The target is a bacterial four helix bundle protein, with the sequence MRNAVLQLPDQRTTSEERKVLRAAIRQLDRVEIYLAAVAYMQLDDRAAQRSIRQLRADVDGLKRHLAALRAGTGS

The starting antibody Fv, numbered sequentially along each chain, is VH: QVQLQESGPGLVKPSQTLSLSCTVSGGSITSIFYLWSWIRQYPGKGLEWIGYIALGGLTKYNPSLKSRITISQHTSENQFSLKLNSVTVADTAVYYCARIEILGDGEFALDIWGQGTMVTVSS VL: QSVLTQPPSASGSPGQSVTISCTGTSSNIGEDDYVSWYQHHPGKAPKLIISEVSKRPSGVPDRFSGSKSGNTASLTVSGLQAEDEAEYYCSSRDEGEIYVFGGGTKLTVL

Co-folded model of the target and the binder:
Amino acid sequence: MRNAVLQLPDQRTTSEERKVLRAAIRQLDRVEIYLAAVAYMQLDDRAAQRSIRQLRADVDGLKRHLAALRAGTGS
Amino acid sequence: QVQLQESGPGLVKPSQTLSLSCTVSGGSITSIFYLWSWIRQYPGKGLEWIGYIALGGLTKYNPSLKSRITISQHTSENQFSLKLNSVTVADTAVYYCARIEILGDGEFALDIWGQGTMVTVSS
Amino acid sequence: QSVLTQPPSASGSPGQSVTISCTGTSSNIGEDDYVSWYQHHPGKAPKLIISEVSKRPSGVPDRFSGSKSGNTASLTVSGLQAEDEAEYYCSSRDEGEIYVFGGGTKLTVL
């Protein structure tokens, strides 16, 4: 089940938790950039191409979710 | 060494599309370690980041301009471009292209800039 | 109006030190935010002189230093030289990972 991730929904997220979320978001940015570059290579492997497209979508979704959690804490 | 040079018209009429190109020399636009960015500077005022493009077409735009911006790669010409739709006098600025280096901890740095090109939006 | 606040001007005599401030909020110059500084001589391309609050790129003299305390970053230029006369801009990335800039400081070497 993929519907539950980080449970930091309120305004009490600590400074340390905000730092961890920011670091994770920045690493997901890098992964997303590299996946776009791999997709640019147009590898002759249809299974790999499908997997890369799915992973790019999942990384984007997770990044957006973590950004919302970090912003929603407002500390 | 790597150099960036902006080119495009210096004068654009209101409601038209501003189109600029940035030519990269001494290096390749296809590097995965760099992003390619546009920034503008209003007359007598500060800087505003427009957006970037990564190899493979991944873009990020300043939300204040997002609906009007297109940044594109032209890898065979070692160039990237900016289109800004529906310009007004408020879009008058010096436009810079710049390279973003992706640092080891995930921070970005605008490490190489072009000299800038003045664009005036006027009737 | 710029997102980050810098003094519009600063000055010092050759050999002295000058500090330029850059003030934001917790959303752009907070505890976990990095700051960069750019030097711009008229007619030339802007140049990165400080990244990650305090790191100097290769080729930047060690008389340029950076720091951050609270929501304020500082650029210090020690041992001022005539070529240091330029405009200086601070920058950070906000919560949306959008670059934001200061309004610039014109440094005059007297």

Every structure and every effect on binding here is a model's prediction, untested in the laboratory.

Problem: The first round changes light-chain Tyr34 to Phe, Gly96 to Glu and Ile98 to Arg. Tyr34 grazes target Arg26, and the other two make no lasting contact. What happens?

Solution: Predicted affinity is about level, so the starting design remains the current lead. None of the new side chains holds on to the target, which may be why they matter little.

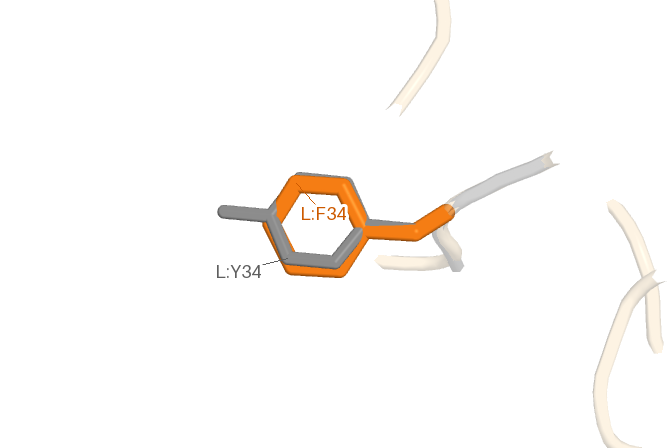
Light-chain Tyr34 to Phe, with the old side chain gray and the new one orange; target residues, blue in close-ups, are too distant to appear. The close-ups each come from a single predicted structure, whose polar contacts are dashed; the description keeps to bonds found in a majority of the models.

Problem: Heavy-chain Leu35 rests on target Ile33, and heavy-chain Gly104 hydrogen-bonds through its backbone to target Arg30. Light-chain Glu97 forms salt bridges with target Arg22 and Arg26, near Asp29. What follows from Leu35 to Tyr, Gly104 to Asp and Glu97 to Trp?

Solution: Predicted affinity falls. The model cannot place this variant reliably, so crowding by three larger side chains is only a guess.

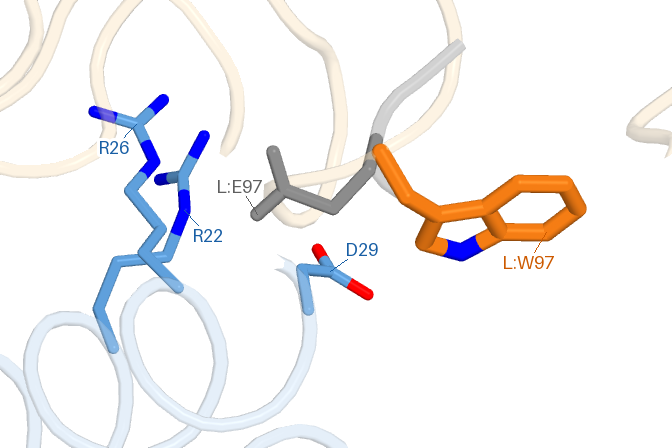
Light-chain Glu97 to Trp, overlaid on the earlier pose beside target Arg22, Arg26 and Asp29.

Problem: Next come heavy-chain Leu58 to Asn and Leu103 to Pro, with light-chain Arg93 to His. On the target, Leu58 covers Glu32 and Ile33, Leu103 brushes Arg30, and Arg93 makes a backbone hydrogen bond to Arg22. How does the design fare?

Solution: It falls in predicted affinity. Pro103 adds backbone bonds to target Arg30 and Tyr34, and His93 keeps the Arg22 bond, but Asn58 only skims Glu32 and Ala36. A small polar group probably covers this patch poorly.

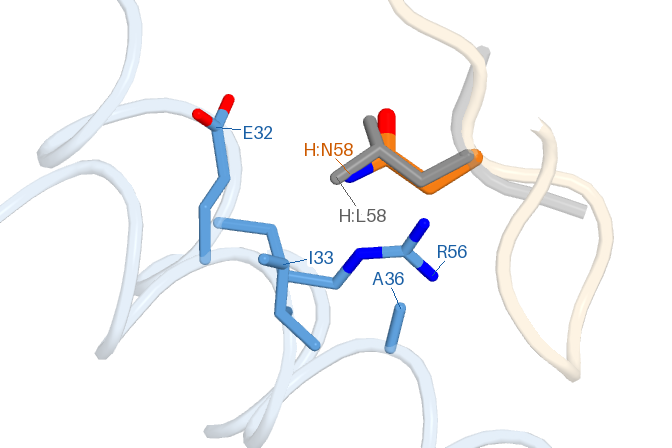
Heavy-chain Leu58 to Asn, near target Glu32, Ile33 and Ala36.

Problem: Heavy-chain Leu35 and Phe108 both meet target Ile33, the latter faintly. Light-chain Asp32 lies against target Lys19 and pairs with Arg70. What about Leu35 to Asn, Phe108 to Leu and Asp32 to Ser?

Solution: Predicted affinity falls sharply, and no dependable pose emerges. Less hydrophobic cover for target Ile33 and the loss of a negative charge are both plausible causes.

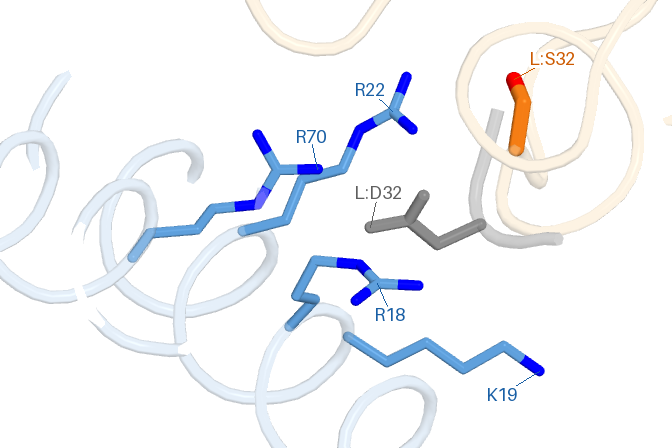
Light-chain Asp32 to Ser, among target Arg18, Lys19, Arg22 and Arg70.

Problem: Light-chain Gly96, in CDR-L3, has no stable target contact. What does Gly96 to Glu do alone?

Solution: Predicted affinity hardly moves, and the current lead stands. Glu96 finds no partner either, suggesting that added charge achieves little away from the target's basic residues.

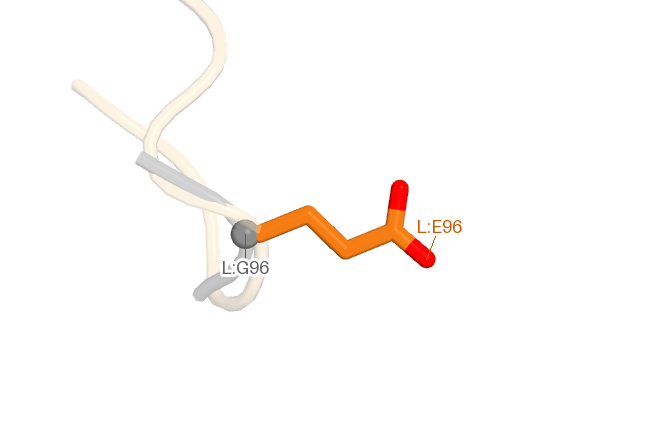
Light-chain Gly96 to Glu, with no target residue close enough to show.

Problem: Heavy-chain Leu58 sits on target Glu32 and Ile33, while heavy-chain Leu103 and Phe108 graze target Arg30 and Ile33 respectively. What do Leu58 to Trp, Leu103 to Asp and Phe108 to Tyr bring?

Solution: They bring a fall in predicted affinity. Tyr108 settles on target Ile33, but Trp58 keeps only Glu32, and Asp103 forms no salt bridge with Arg30. Tryptophan may be too bulky for its site.

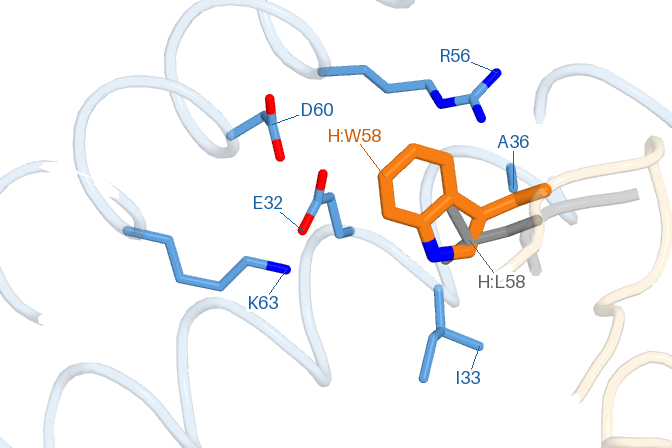
Heavy-chain Leu58 to Trp, near target Glu32, Ile33 and Ala36.

Problem: This round changes heavy-chain Ile32 to Ala, Phe33 to Asn and Asp105 to Asn. On the target, Ile32 contacts Tyr34 and Ala37, Phe33 brushes Tyr34, and Asp105 brushes Gln27 and Arg30. Which way does the prediction go?

Solution: Predicted affinity rises, and this becomes the current lead. Ala32 still touches target Tyr34, Asn33 hydrogen-bonds to it, and Asn105 stays loosely beside Gln27. Trading a glancing contact for a hydrogen bond may help, though no substitution is tested alone.

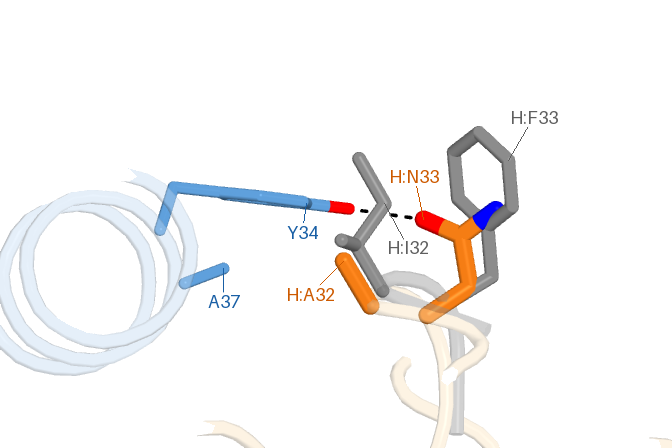
Heavy-chain Ile32 to Ala and Phe33 to Asn, beside target Tyr34 and Ala37.

Problem: Heavy-chain Ala32 touches target Tyr34, heavy-chain Leu55 lies on target Ala37 and Tyr40, and heavy-chain Asn105 skims target Gln27. What comes of Ala32 to Gly, Leu55 to Asp and Asn105 to Pro?

Solution: Predicted affinity falls steeply, with no trustworthy pose. Aspartate likely suits the nonpolar patch badly, and glycine and proline may also disturb their loops.

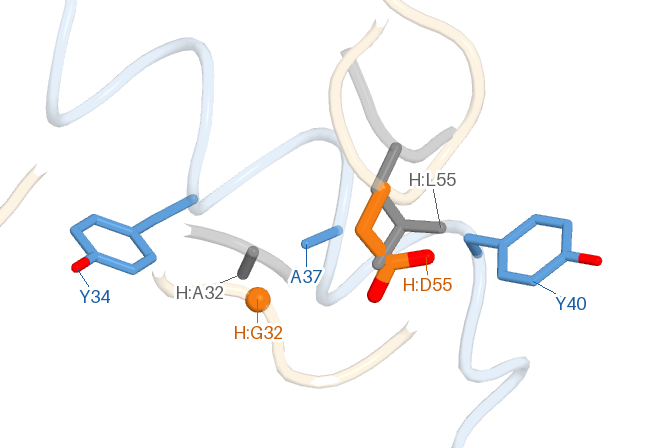
Heavy-chain Leu55 to Asp and Ala32 to Gly, with target Tyr34, Ala37 and Tyr40.

Problem: Heavy-chain Ile102, in CDR-H3, presses against target Arg30 and Ile33. What is the effect of Ile102 to Val?

Solution: This single substitution makes predicted affinity rise and is carried forward. Val102 keeps the Arg30 contact, while heavy-chain Leu103 and Gly104 gain backbone bonds to target Arg30 and Gln27 respectively. Removing one carbon may let the loop settle closer.

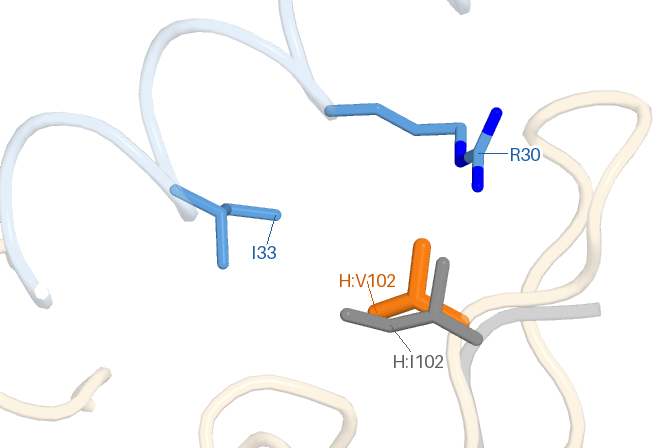
Heavy-chain Ile102 to Val, against target Arg30 and Ile33.

Problem: Consider heavy-chain Gly56 to Pro and Gly104 to Ser, with light-chain Glu97 to Pro. On the target, Gly56 skirts Ala36, Tyr40 and Arg56, Gly104 bonds to Gln27 and Arg30, and Glu97 pairs with Arg22 and Arg26. What results?

Solution: There is a large fall in predicted affinity. Pro56 meets target Tyr40, but Ser104 loses Arg30 and Pro97 makes no lasting contact. Light-chain Arg93 and Asp94 also lose their backbone bonds to target Arg22, so proline may distort CDR-L3.

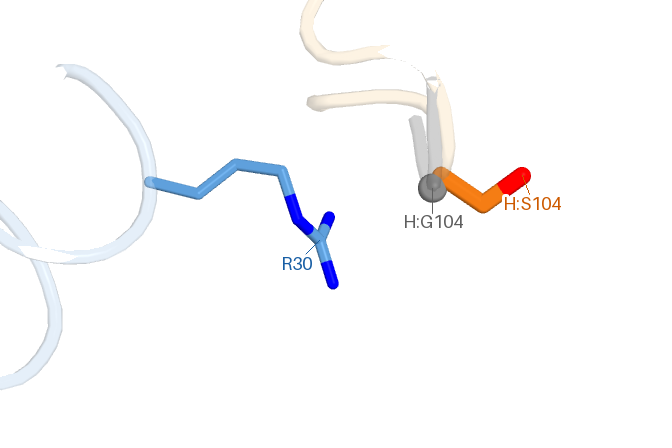
Heavy-chain Gly104 to Ser, beside target Arg30.

Problem: Heavy-chain Leu55 covers target Ala37 and Tyr40. Target Arg22 has a salt bridge with light-chain Asp33 and a backbone bond with light-chain Arg93. How do Leu55 to Phe, Asp33 to Asn and Arg93 to Lys compare?

Solution: Predicted affinity falls below the current lead's. Phe55 keeps both contacts, but Asn33 trades the salt bridge for hydrogen bonds to target Arg22 and Arg26, and Lys93 loses its bond. A looser hold on Arg22 may be responsible.

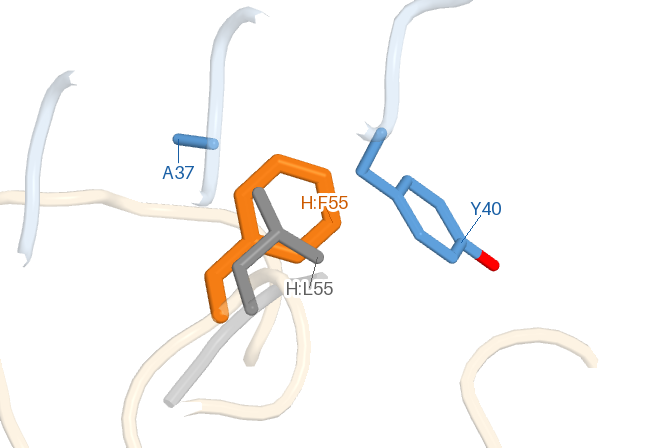
Heavy-chain Leu55 to Phe, over target Ala37 and Tyr40.

Problem: Now heavy-chain Leu55 goes to Ile, heavy-chain Val102 to Gln and light-chain Glu97 to Trp. On the target, Leu55 contacts Ala37 and Tyr40, Val102 contacts Arg30, and Glu97 bridges Arg22 and Arg26. What is expected?

Solution: The model has affinity falling. Ile55 preserves its contacts, Gln102 shifts to target Ile33, and Trp97 lies against target Ile25, Lys63 and Ala67. That packing may not repay the lost polar bonds, which include light-chain Asp32's salt bridges.

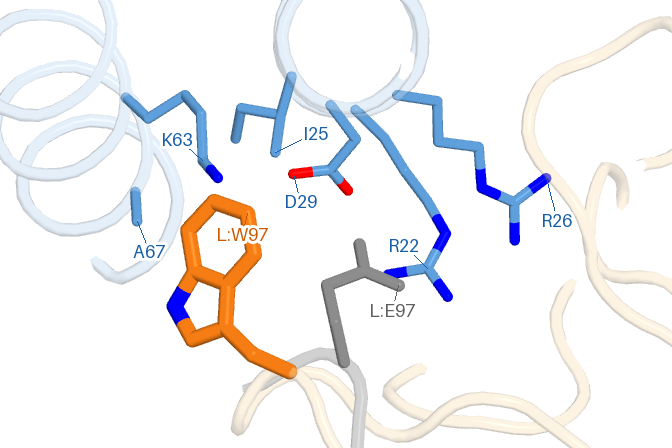
Light-chain Glu97 to Trp, with target Arg22, Ile25, Arg26, Lys63 and Ala67.

Problem: Heavy-chain Leu35 and Leu58 both lie on target Ile33, with Leu58 also on Glu32. Light-chain Glu97 pairs with target Arg22 and Arg26. Where do Leu35 to Pro, Leu58 to Phe and Glu97 to Gln take the design?

Solution: Predicted affinity rises, and all three enter the current lead. Pro35 keeps target Ile33, Phe58 adds Ala36 to its contacts, and heavy-chain Tyr52 joins in on Ile33. Gln97 gives up the salt bridges and hydrogen-bonds to target Asp29 and Glu32. A neutral amide probably suits these acids better than glutamate, though the credit cannot be divided.

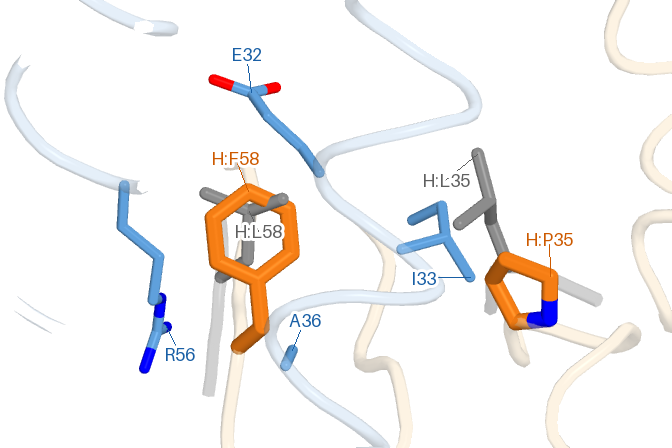
Heavy-chain Leu58 to Phe and Leu35 to Pro, around target Glu32, Ile33 and Ala36.

Problem: Take heavy-chain Leu55 to Phe and Gly106 to Phe, with light-chain Glu95 to Arg. On the target, Leu55 covers Ala37 and Tyr40, and Gly106 grazes Arg26, Gln27 and Arg30. Glu95 lies along Arg22 and Ile25 and pairs with Arg70. What happens?

Solution: Predicted affinity falls a long way, and the pose becomes uncertain. Arg95 would face the target's arginines and probably be repelled, while Phe106 may lack room.

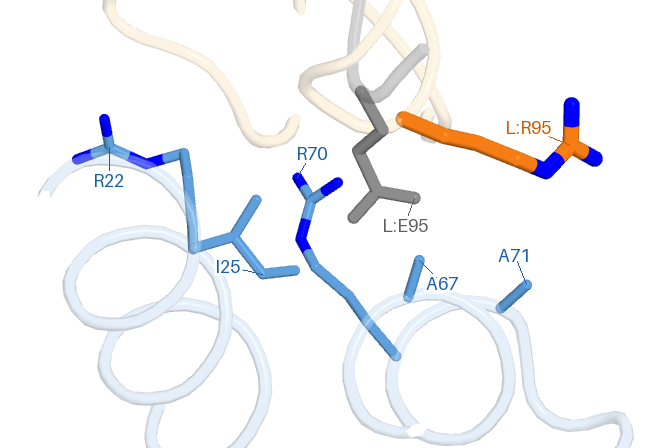
Light-chain Glu95 to Arg, near target Arg22, Ile25 and Arg70.

Problem: Heavy-chain Phe58 spans target Glu32, Ile33 and Ala36, and heavy-chain Phe108 now spans target Asp29, Arg30 and Ile33. Light-chain Gln97 bonds to target Asp29 and Glu32. What if both phenylalanines go to Leu and Gln97 to Val?

Solution: Computed affinity falls. Leu58 retains all three contacts, but Leu108 only brushes target Ile33 and Val97 disengages, making those two the likelier causes.

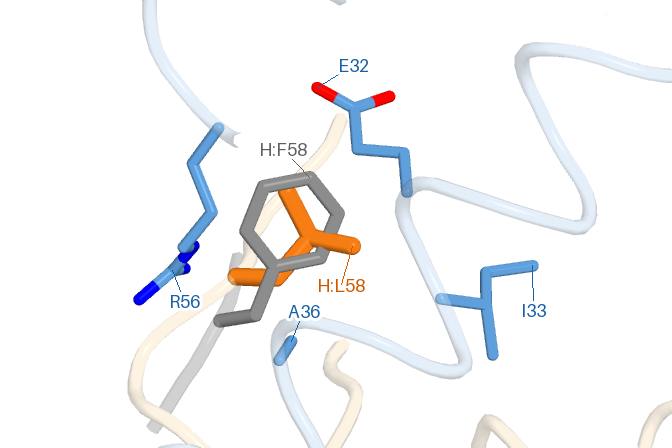
Heavy-chain Phe58 to Leu, beside target Glu32, Ile33 and Ala36.

Problem: Heavy-chain Gly104 bonds to target Gln27 and Arg30, and heavy-chain Phe108 covers target Asp29, Arg30 and Ile33. Light-chain Asp32 engages target Lys19, Arg22, Arg26 and Arg70. What follows Gly104 to Pro, Phe108 to Leu and Asp32 to Thr?

Solution: Predicted affinity falls heavily. Pro104 keeps only target Gln27, Leu108 just reaches Ile33, and Thr32 has no stable partner. The losses probably add up across both chains.

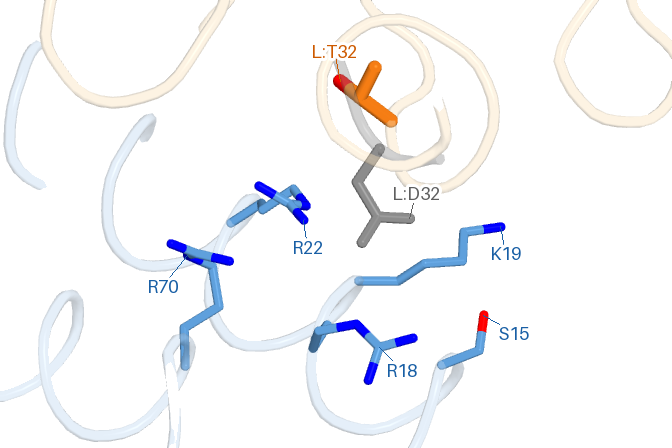
Light-chain Asp32 to Thr, among target Lys19, Arg22 and Arg70.

The best design is the current lead from round 13, whose modelled interface is confident and whose predicted affinity is far above the start's. It carries heavy-chain Ala32, Asn33, Pro35, Phe58, Val102 and Asn105, plus light-chain Gln97: VH: QVQLQESGPGLVKPSQTLSLSCTVSGGSITSANYPWSWIRQYPGKGLEWIGYIALGGFTKYNPSLKSRITISQHTSENQFSLKLNSVTVADTAVYYCARIEVLGNGEFALDIWGQGTMVTVSS VL: QSVLTQPPSASGSPGQSVTISCTGTSSNIGEDDYVSWYQHHPGKAPKLIISEVSKRPSGVPDRFSGSKSGNTASLTVSGLQAEDEAEYYCSSRDEGQIYVFGGGTKLTVL

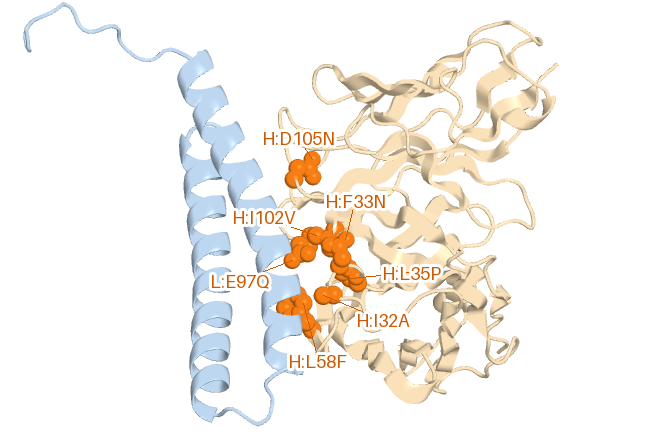
The final complex, with the target pale blue, the binder pale orange and substituted side chains as orange spheres.

The predictions favor hydrophobic cover for the target's Ile33, Ala36, Ala37 and Tyr40, supplied by heavy-chain Pro35, Tyr52, Leu55, Phe58 and Phe108. At target Tyr34, they favor a small residue and a hydrogen-bonding amide, heavy-chain Ala32 and Asn33. Near target Gln27 and Arg30, compact heavy-chain Val102 and Gly104 appear to let the backbone bond.

The target's basic stretch from Arg18 to Arg26, together with Arg70, is best matched in the model by acids: light-chain Glu31, Asp32, Asp33 and Glu95, and heavy-chain Glu107. Beside target Asp29 and Glu32, neutral, polar light-chain Gln97 is preferred.

The predictions argue against replacing heavy-chain Gly104 or Phe108, putting charge at heavy-chain 55, removing those light-chain acids, or placing a nonpolar residue at light-chain 97. Most of this advice rests on grouped substitutions, and heavy-chain Ile102 to Val is the only predicted gain shown in isolation.